# Tuning a minibinder against a halobacterial NAD-binding protein

The starting design is an 85-residue minibinder that lays two helices against a largely helical patch of its target, an NAD-binding protein from Halobacteria.

Target sequence: MTRRTILRDTLARTAGPPTLLVVSDSHAGSMLASAFEPTADVRLVTDHRSAAGQLPDGVQVTVGDVTSLETLADAVDADAAVVALRRDRQAVLVTQLLRTHFDLETVVAVLNDPQRREAVADIATTVVCGSTLLATELRREIERSLPAFEPA

Starting design: SEMTEEELEEKVRRLEAYIEALKWAKEDAKDDGGGGDGGDDEEDKNFIKMAERLLAFKRAELRIYRRKLREYRRRNRRRRRRRRR

Structure prediction before any mutation:
């Protein structure tokens, strides 16, 4: 059962679409917001005004300091959140705020340094290490494209 | 709704982890500032203020739960000694 499947099941059994908060300073967050816009109420919080102009009209965008409680106010009634920030210290702080101040049950946090995984392990429901995923995919593509690097 | 010893121990451990992560994040913001005077410096100042505020809340909460755990253990020892007499 995937996270998308869970959201669809919830919509079919309750009133209104689920609300997804995306806190991001990268294209990954904007792409995720666009992907969920057809089936969820998507709220994007970002410090990049320019990303806001490339999103479907249905995505609600707040631009500001992603670590500010005022900027994060859209989290009040969100059903789930994704934190995808380039600086792990920001991801740690925002994840803690979403879980403990805004009381969100489902927070997916993206980290770049696997040594910081423990910092959110007790607070986020899922931790994704972006650097590990990227390195794994690049390794796979190199091995596929260059047989001399293929493992035995 | 009184917490068990295990629940109190877990709460203390979790608060200690939150505090250590915030301490790291705050120090990381100070080191990464690079000494520049741009907008990144203002963001780092605001980040540090929020981290310090949350640290203060978590440290106060930790003191409360450490006290609760000590009191629970003290009461439990008294109960066991009375039953053996």
């Amino acid at each position: 059962m995937t996270r998308r499947t869970i959201l669809r099941d919830t919509l079919a059994r309750t009133a209104g679409p689920p609300t997804l908060l995306v806190v991001s300073d990268s294209h990954a967050g904007s792409m995720l917001a666009s992907a969920f816009e057809p089936t969820a109420d998507v709220r994007l919080v970002t410090d990049h005004r320019s990303a806001a102009g490339q999103l479907p009209d249905g995505v609600q965008v707040t631009v500001g300091d992603v670590t500010s409680l005022e900027t994060l106010a859209d989290a009040v009634d969100a059903d789930a959140a994704v934190v995808a920030l380039r600086r792990d210290r920001q991801a740690v702080l925002v994840t803690q705020l979403l879980r403990t101040h805004f009381d969100l049950e489902t927070v997916v946090a993206v980290l770049n340094d696997p040594q910081r995984r423990e910092a959110v392990a007790d607070i986020a429901t899922t931790v994704v290490c972006g650097s590990t995923l990227l390195a794994t995919e690049l390794r796979r593509e190199i091995e596929r494209s260059l047989p001399a690097f293929e493992p035995a | 709704s009184e917490m068990t010893e295990e629940e109190l121990e877990e709460k203390v451990r979790r608060l200690e982890a939150y505090i250590e992560a915030l301490k790291w994040a705050k120090e990381d913001a100070k080191d990464d500032g690079g000494g520049g005077d741009g907008g990144d410096d203002e963001e780092d100042k605001n980040f540090i203020k929020m981290a310090e505020r949350l640290l203060a809340f978590k440290r106060a909460e930790l003191r409360i739960y450490r006290r609760k755990l000590r009191e629970y253990r003290r009461r439990n020892r008294r109960r066991r000694r009375r039953r053996r007499r």

On the binder's first helix, Tyr18 and Leu22 rest against target Gln96, while Trp24, Ala25, Asp28, Ala29 and Asp32 gather around target Arg89. On the second helix, Phe47 and Met50 cover target Leu93 and its neighbors.

All structures and changes in binding here are predictions, not measurements. Each variant is compared with the parent, meaning the best design so far, and its mutations carry forward only if it comes out ahead.

## 1. L22K

Q: What happens when Leu22, on the binder's first helix, becomes lysine?

A: Predicted affinity is far lower. The leucine lies against target Gln96, whereas the lysine variant cannot be placed reliably on the target. A likely reason is the cost of partly burying a charge where a nonpolar side chain sat.

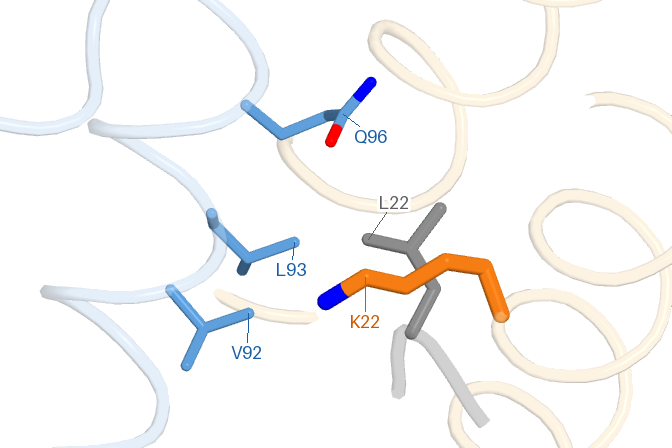
L22K beside target Val92, Leu93 and Gln96, with the old side chain gray, the new one orange and target residues blue. Here and below, any dashes link polar atoms that lie close in one sampled model; the text counts only contacts that most of the models share.

## 2. W24D + L54K

Q: How does the binder fare with aspartate for Trp24 on the first helix and lysine for Leu54 on the second?

A: It underperforms in silico. In the parent, Trp24 leans on target Asp88, Arg89 and Arg116, and Leu54 grazes target Leu93, Gln96 and Leu97. The variant has no dependable pose. Both mutations trade nonpolar surface for charge, and their effects cannot be separated.

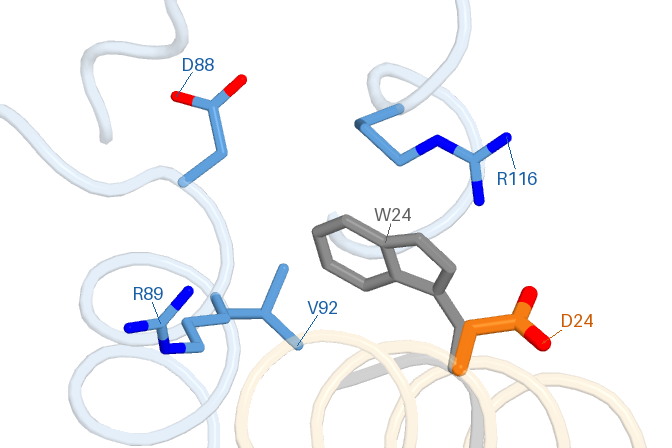
W24D, overlaid on the parent's pose, with target Asp88, Arg89, Val92 and Arg116.

## 3. F47S

Q: What does a small, polar serine do in place of Phe47 on the binder's second helix?

A: It is predicted to be strongly deleterious. The phenyl ring nestles among target Thr67, Arg89, Gln90 and Leu93. Serine probably leaves that space unfilled, and the binder's placement becomes uncertain.

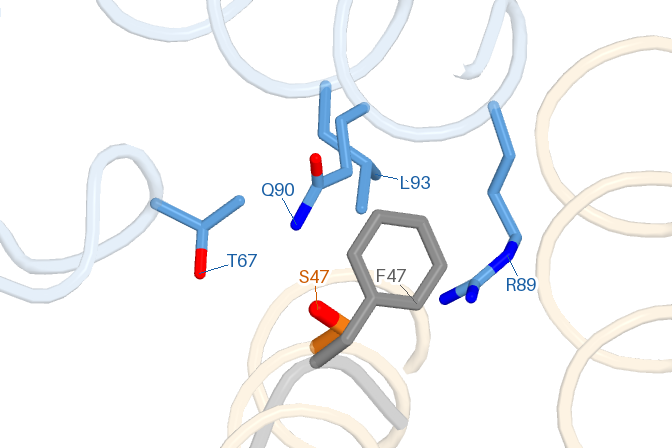
F47S with target Thr67, Arg89, Gln90 and Leu93.

## 4. F47W

Q: And if binder Phe47 becomes the larger tryptophan?

A: This variant also comes out far behind in the prediction, again without a trustworthy pose. Aromatic character alone is not enough. Together with the serine result, this suggests that the site between target Thr67 and Leu93 is particular about size and shape.

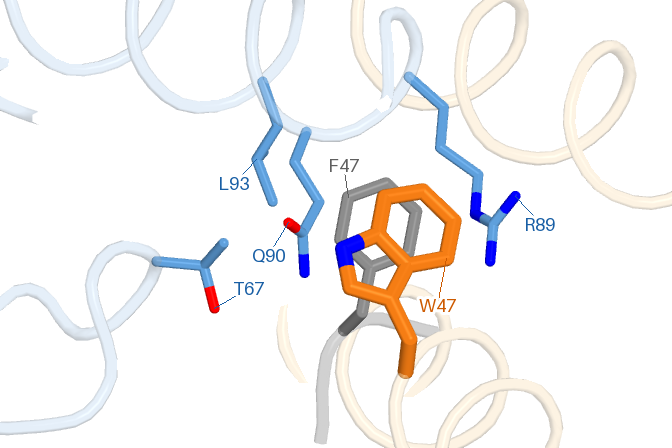
F47W with target Thr67, Arg89, Gln90 and Leu93.

## 5. E43K

Q: What follows from reversing the charge of Glu43 on the binder's second helix?

A: Predicted affinity is higher, and E43K joins the parent. The glutamate sits near target Asp47, another negative charge. Lysine only brushes that aspartate, so the gain probably reflects relief from repulsion more than a new bond. It comes even though binder Asp44 loses its salt bridge to target Arg87.

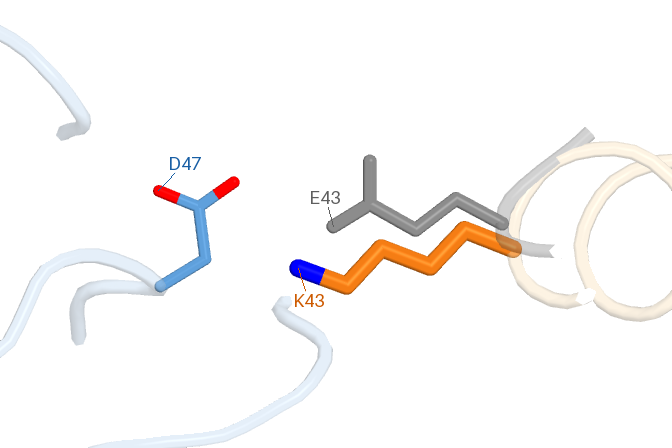
E43K with target Asp47.

## 6. A17T + K58N

Q: What about threonine for Ala17 on the binder's first helix, together with asparagine for Lys58 on the second?

A: The pair outperforms the parent in silico, and both are kept. Position 17 stays peripheral: alanine skims target Asp122, and threonine skims Glu118 as well. Lys58 has only glancing contact with target Gln96 and Thr100, but the shorter Asn58 hydrogen-bonds to Gln96. Binder Leu22 also settles against target Leu93. The new bond is a plausible contributor, though neither mutation is tested alone.

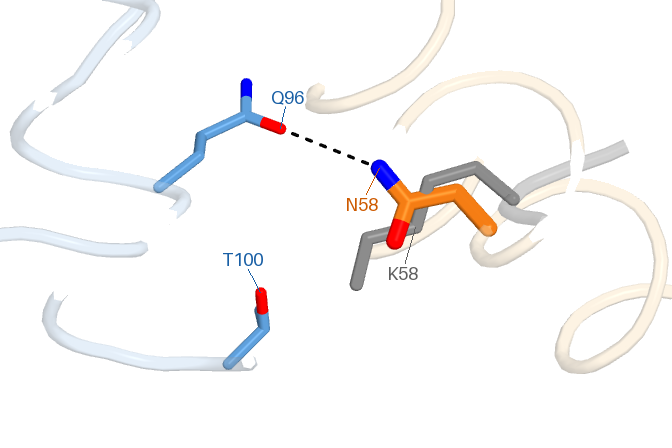
K58N with target Gln96 and Thr100.

## 7. R63E

Q: How does the design respond when binder Arg63, farther along the second helix, becomes glutamate?

A: The mutation is predicted to be neutral and is not kept. Neither side chain makes lasting contact with the target, which probably explains why this charge reversal matters so little.

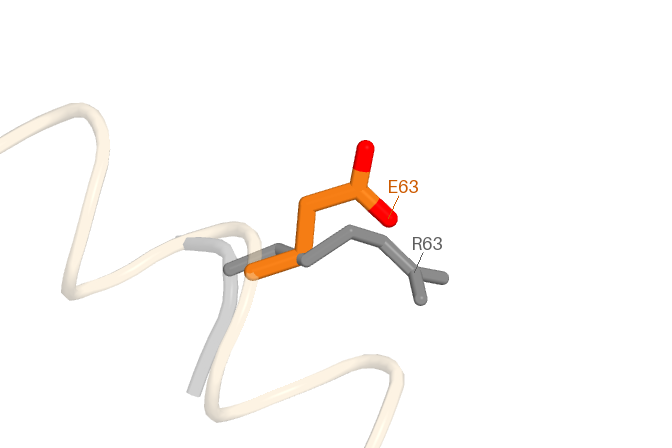
R63E, with no target residue near enough to draw.

## 8. L54M

Q: What does a flexible methionine do in place of binder Leu54?

A: Predicted affinity is about the same. In the current parent, leucine rests on target Gln96 and Leu97. Methionine reaches target Leu93 too, but exchanging one nonpolar side chain for another brings no clear benefit.

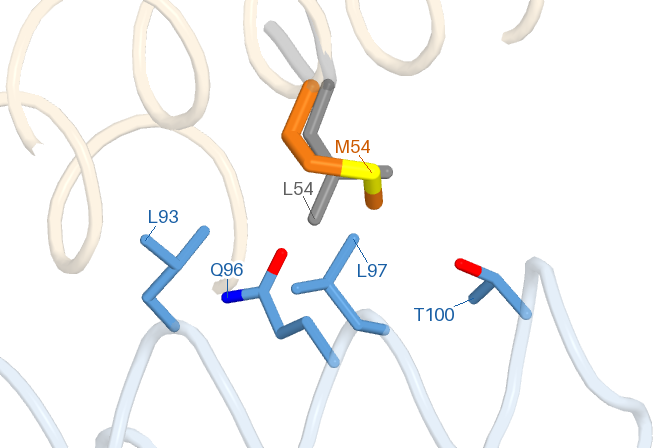
L54M with target Leu93, Gln96, Leu97 and Thr100.

## 9. D44S

Q: What if Asp44, on the binder's second helix, gives up its charge and becomes serine?

A: The variant comes out level in the prediction. The parent's aspartate is only loosely in touch with target Arg87 and Arg89, so there seems little to lose when serine makes no steady contact.

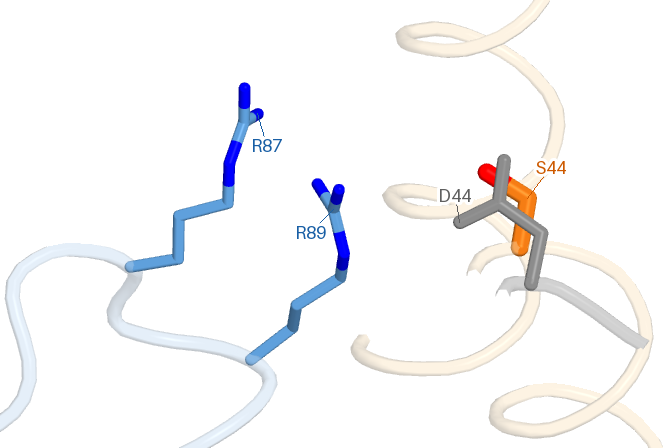
D44S with target Arg87 and Arg89.

## 10. W24E

Q: How does glutamate do as a replacement for binder Trp24?

A: It is far inferior by the score. Glutamate forms a salt bridge with target Arg116 but gives up the ring's packing against target Asp88, Arg89 and Arg116. Binder Tyr18 also loses its backbone hydrogen bond to target Gln96, and binder Leu22 leaves target Leu93. Salt bridges rearrange earlier in the helix, yet the new charge pairs apparently cannot replace a broad aromatic surface.

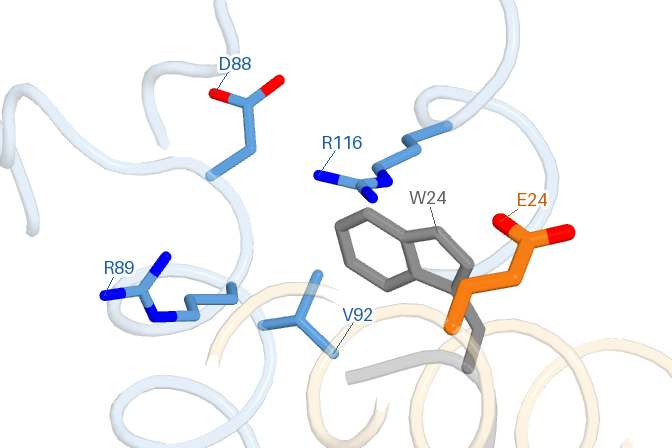
W24E with target Asp88, Arg89, Val92 and Arg116.

## 11. R13N

Q: What happens when Arg13, on the binder's first helix, becomes asparagine?

A: The variant matches the parent in silico. Arginine forms a salt bridge with target Asp122, and asparagine has no stable partner. That bridge seems dispensable, as is common for charge pairs at an interface's edge, where water competes for them.

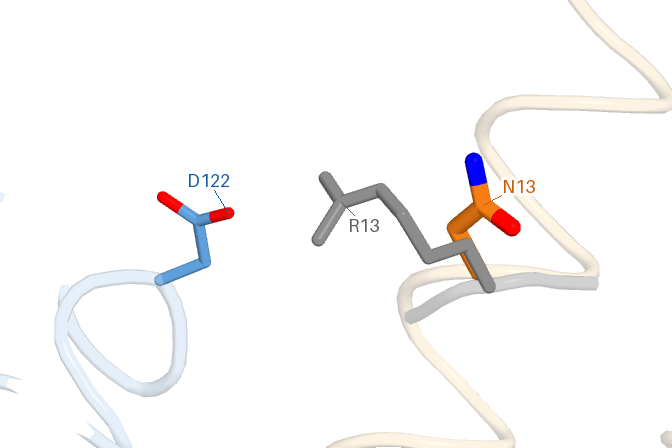
R13N with target Asp122.

## 12. A25M

Q: What comes of enlarging binder Ala25, on the first helix, to methionine?

A: Predicted affinity is essentially unchanged. Alanine meets target Arg89, while methionine extends to Val92, Arg116 and Val120 as well. The pose shifts, however, taking binder Leu22 off target Leu93 and binder Trp24 off target Asp88. The contacts gained and lost may simply cancel.

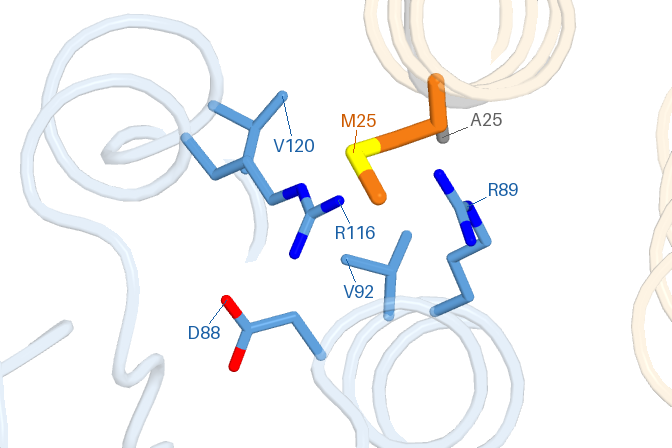
A25M, with the parent overlaid on the new pose, near target Asp88, Arg89, Val92, Arg116 and Val120.

## 13. D32S

Q: How does serine compare with Asp32 on the binder's first helix?

A: The two are even by the score. Aspartate lies against target Arg89 and forms a salt bridge with it. Serine offers the same arginine a hydrogen bond, so a polar contact survives without the charge.

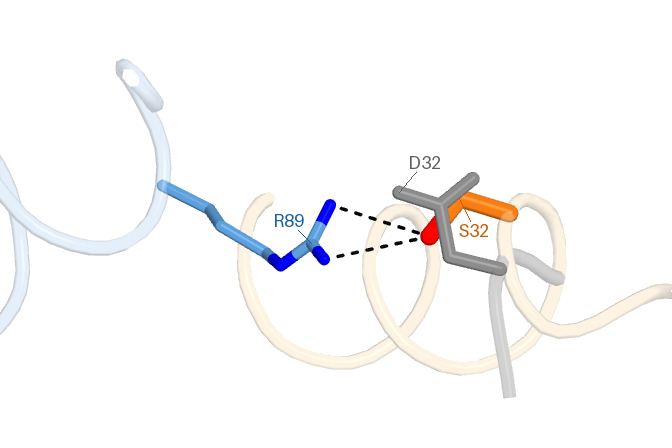
D32S with target Arg89.

## 14. D32K

Q: And if binder Asp32 takes the opposite charge, as lysine?

A: This too is predicted to be neutral, and Asp32 stays. Lysine loses the salt bridge and hardly reaches target Arg89. Serine's hydrogen bond is therefore probably not why that mutation is tolerated: the position simply seems undemanding.

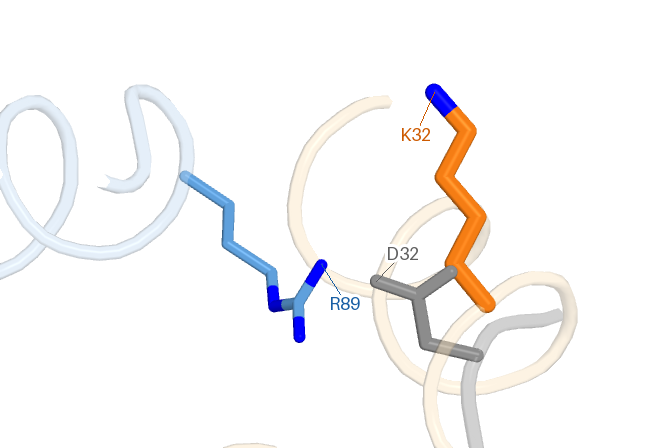
D32K with target Arg89.

## 15. A29N

Q: What does asparagine do in place of binder Ala29, one turn back along the helix?

A: Predicted affinity is lower. Asparagine keeps alanine's contact with target Arg89 and adds a hydrogen bond. However, binder Asp28 loses its packing and salbridge-forming position against that arginine, and binder Phe47 parts from target Thr67. The larger side chain appears to disturb its surroundings, at a cost that a new salt bridge from binder Lys43 to target Asp47 does not cover.

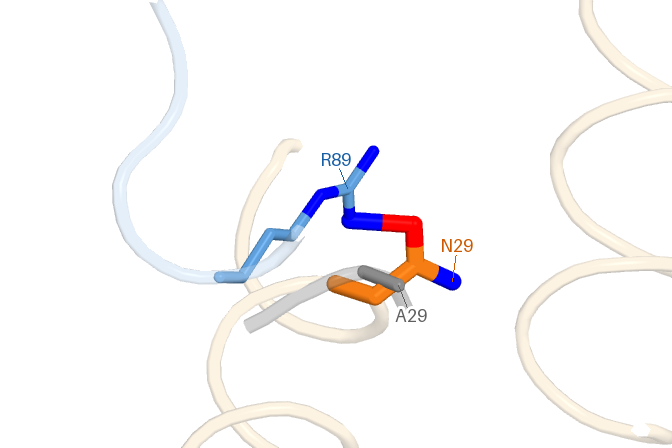
A29N with target Arg89.

## 16. L54V

Q: What if binder Leu54 is shortened to valine?

A: The variant ties with the parent in silico. Packing moves from target Gln96 and Leu97 to Leu93 and Leu97, and binder Lys43 gains a salt bridge to target Asp47. Leucine, methionine and valine look interchangeable here.

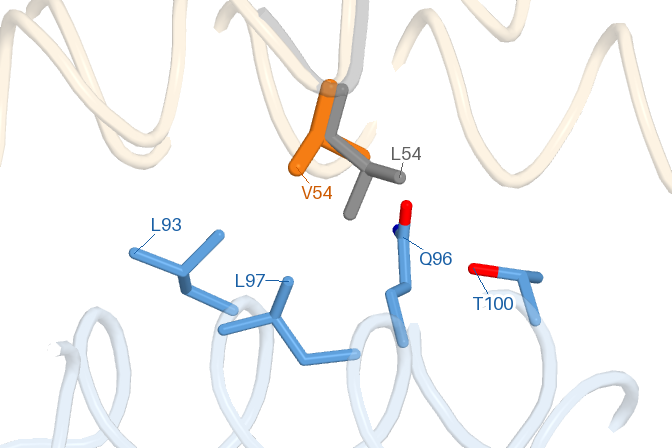
L54V with target Leu93, Gln96, Leu97 and Thr100.

## 17. L54Q

Q: How does a polar glutamine fare in place of binder Leu54?

A: It comes out ahead in the prediction, and L54Q enters the parent. Where leucine offers only packing, glutamine lies along target Leu93 and Leu97 and hydrogen-bonds to target Thr100 and His101. Its nonpolar stem and amide tip seem to suit this mixed surface.

Other contacts along the helix adjust and may contribute. Binder Asn46 gains a hydrogen bond to target Asp65, and binder Phe57 meets target His101. Binder Met50 moves from target Leu69 and Leu93 to Thr67, which binder Phe47 releases.

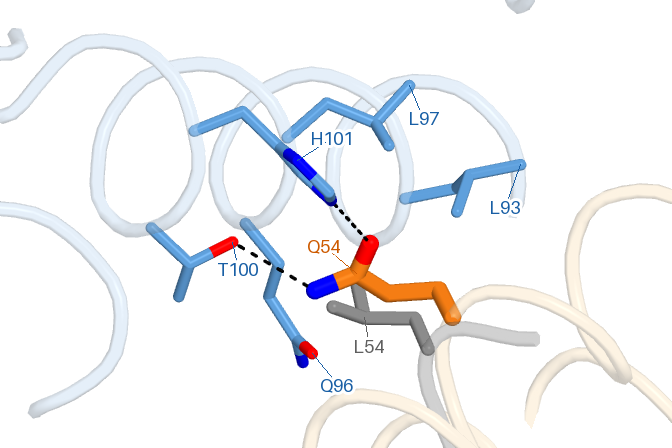
L54Q with target Leu93, Gln96, Leu97, Thr100 and His101.

## 18. A21L

Q: What happens when Ala21, on the binder's first helix, grows into leucine?

A: The mutation is predicted to be neutral, so alanine stays. Alanine grazes target Val92, Gln96 and Val120, whereas leucine fits against target Ala119, Val120 and Ile123. Binder Asp32 loses its packing with target Arg89, but the contacts do not clearly explain why the added nonpolar surface brings nothing.

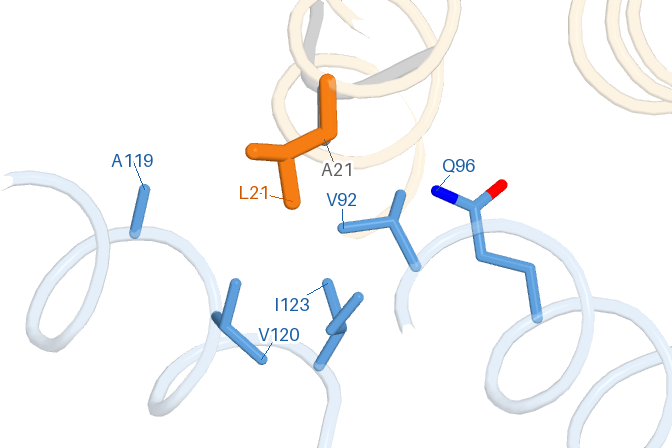
A21L with target Val92, Gln96, Ala119, Val120 and Ile123.

## The final design

The best design is variant 17, which carries A17T + E43K + L54Q + N58 from the K58N mutation. Its predicted affinity is far higher than that of the starting design, and its interface is modelled with confidence.

Final sequence: SEMTEEELEEKVRRLETYIEALKWAKEDAKDDGGGGDGGDDEKDKNFIKMAERQLAFNRAELRIYRRKLREYRRRNRRRRRRRRR

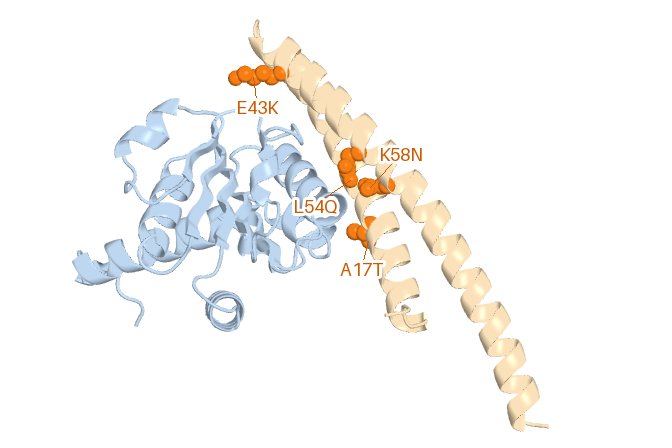
The final complex, with the target pale blue, the binder pale orange and side chains that differ from the start as orange spheres.

## What this target wants from a binder

The predictions favor a core of well-fitted nonpolar side chains: binder Leu22 against target Leu93 and Gln96, binder Trp24 across target Asp88, Arg89 and Arg116, and binder Phe47 among target Arg89, Gln90 and Leu93.

Beside that core, they favor neutral amides. Binder Gln54 reaches target Thr100 and His101 while retaining packing. Binder Asn58 bonds to target Gln96, though its predicted benefit is seen only together with A17T. Near target Asp47, lysine is preferred to glutamate at binder position 43, and next to target Arg89, the small alanine is preferred to asparagine at binder position 29.

The charges at binder positions 13, 32, 44 and 63 appear negotiable, and extra bulk at 21 or 25 brings no computed gain. What the predictions disfavor is lysine at 22, an acid in place of the ring at 24, a much smaller or a larger side chain at 47, and a new polar bond that comes at the expense of the packing around target Arg89.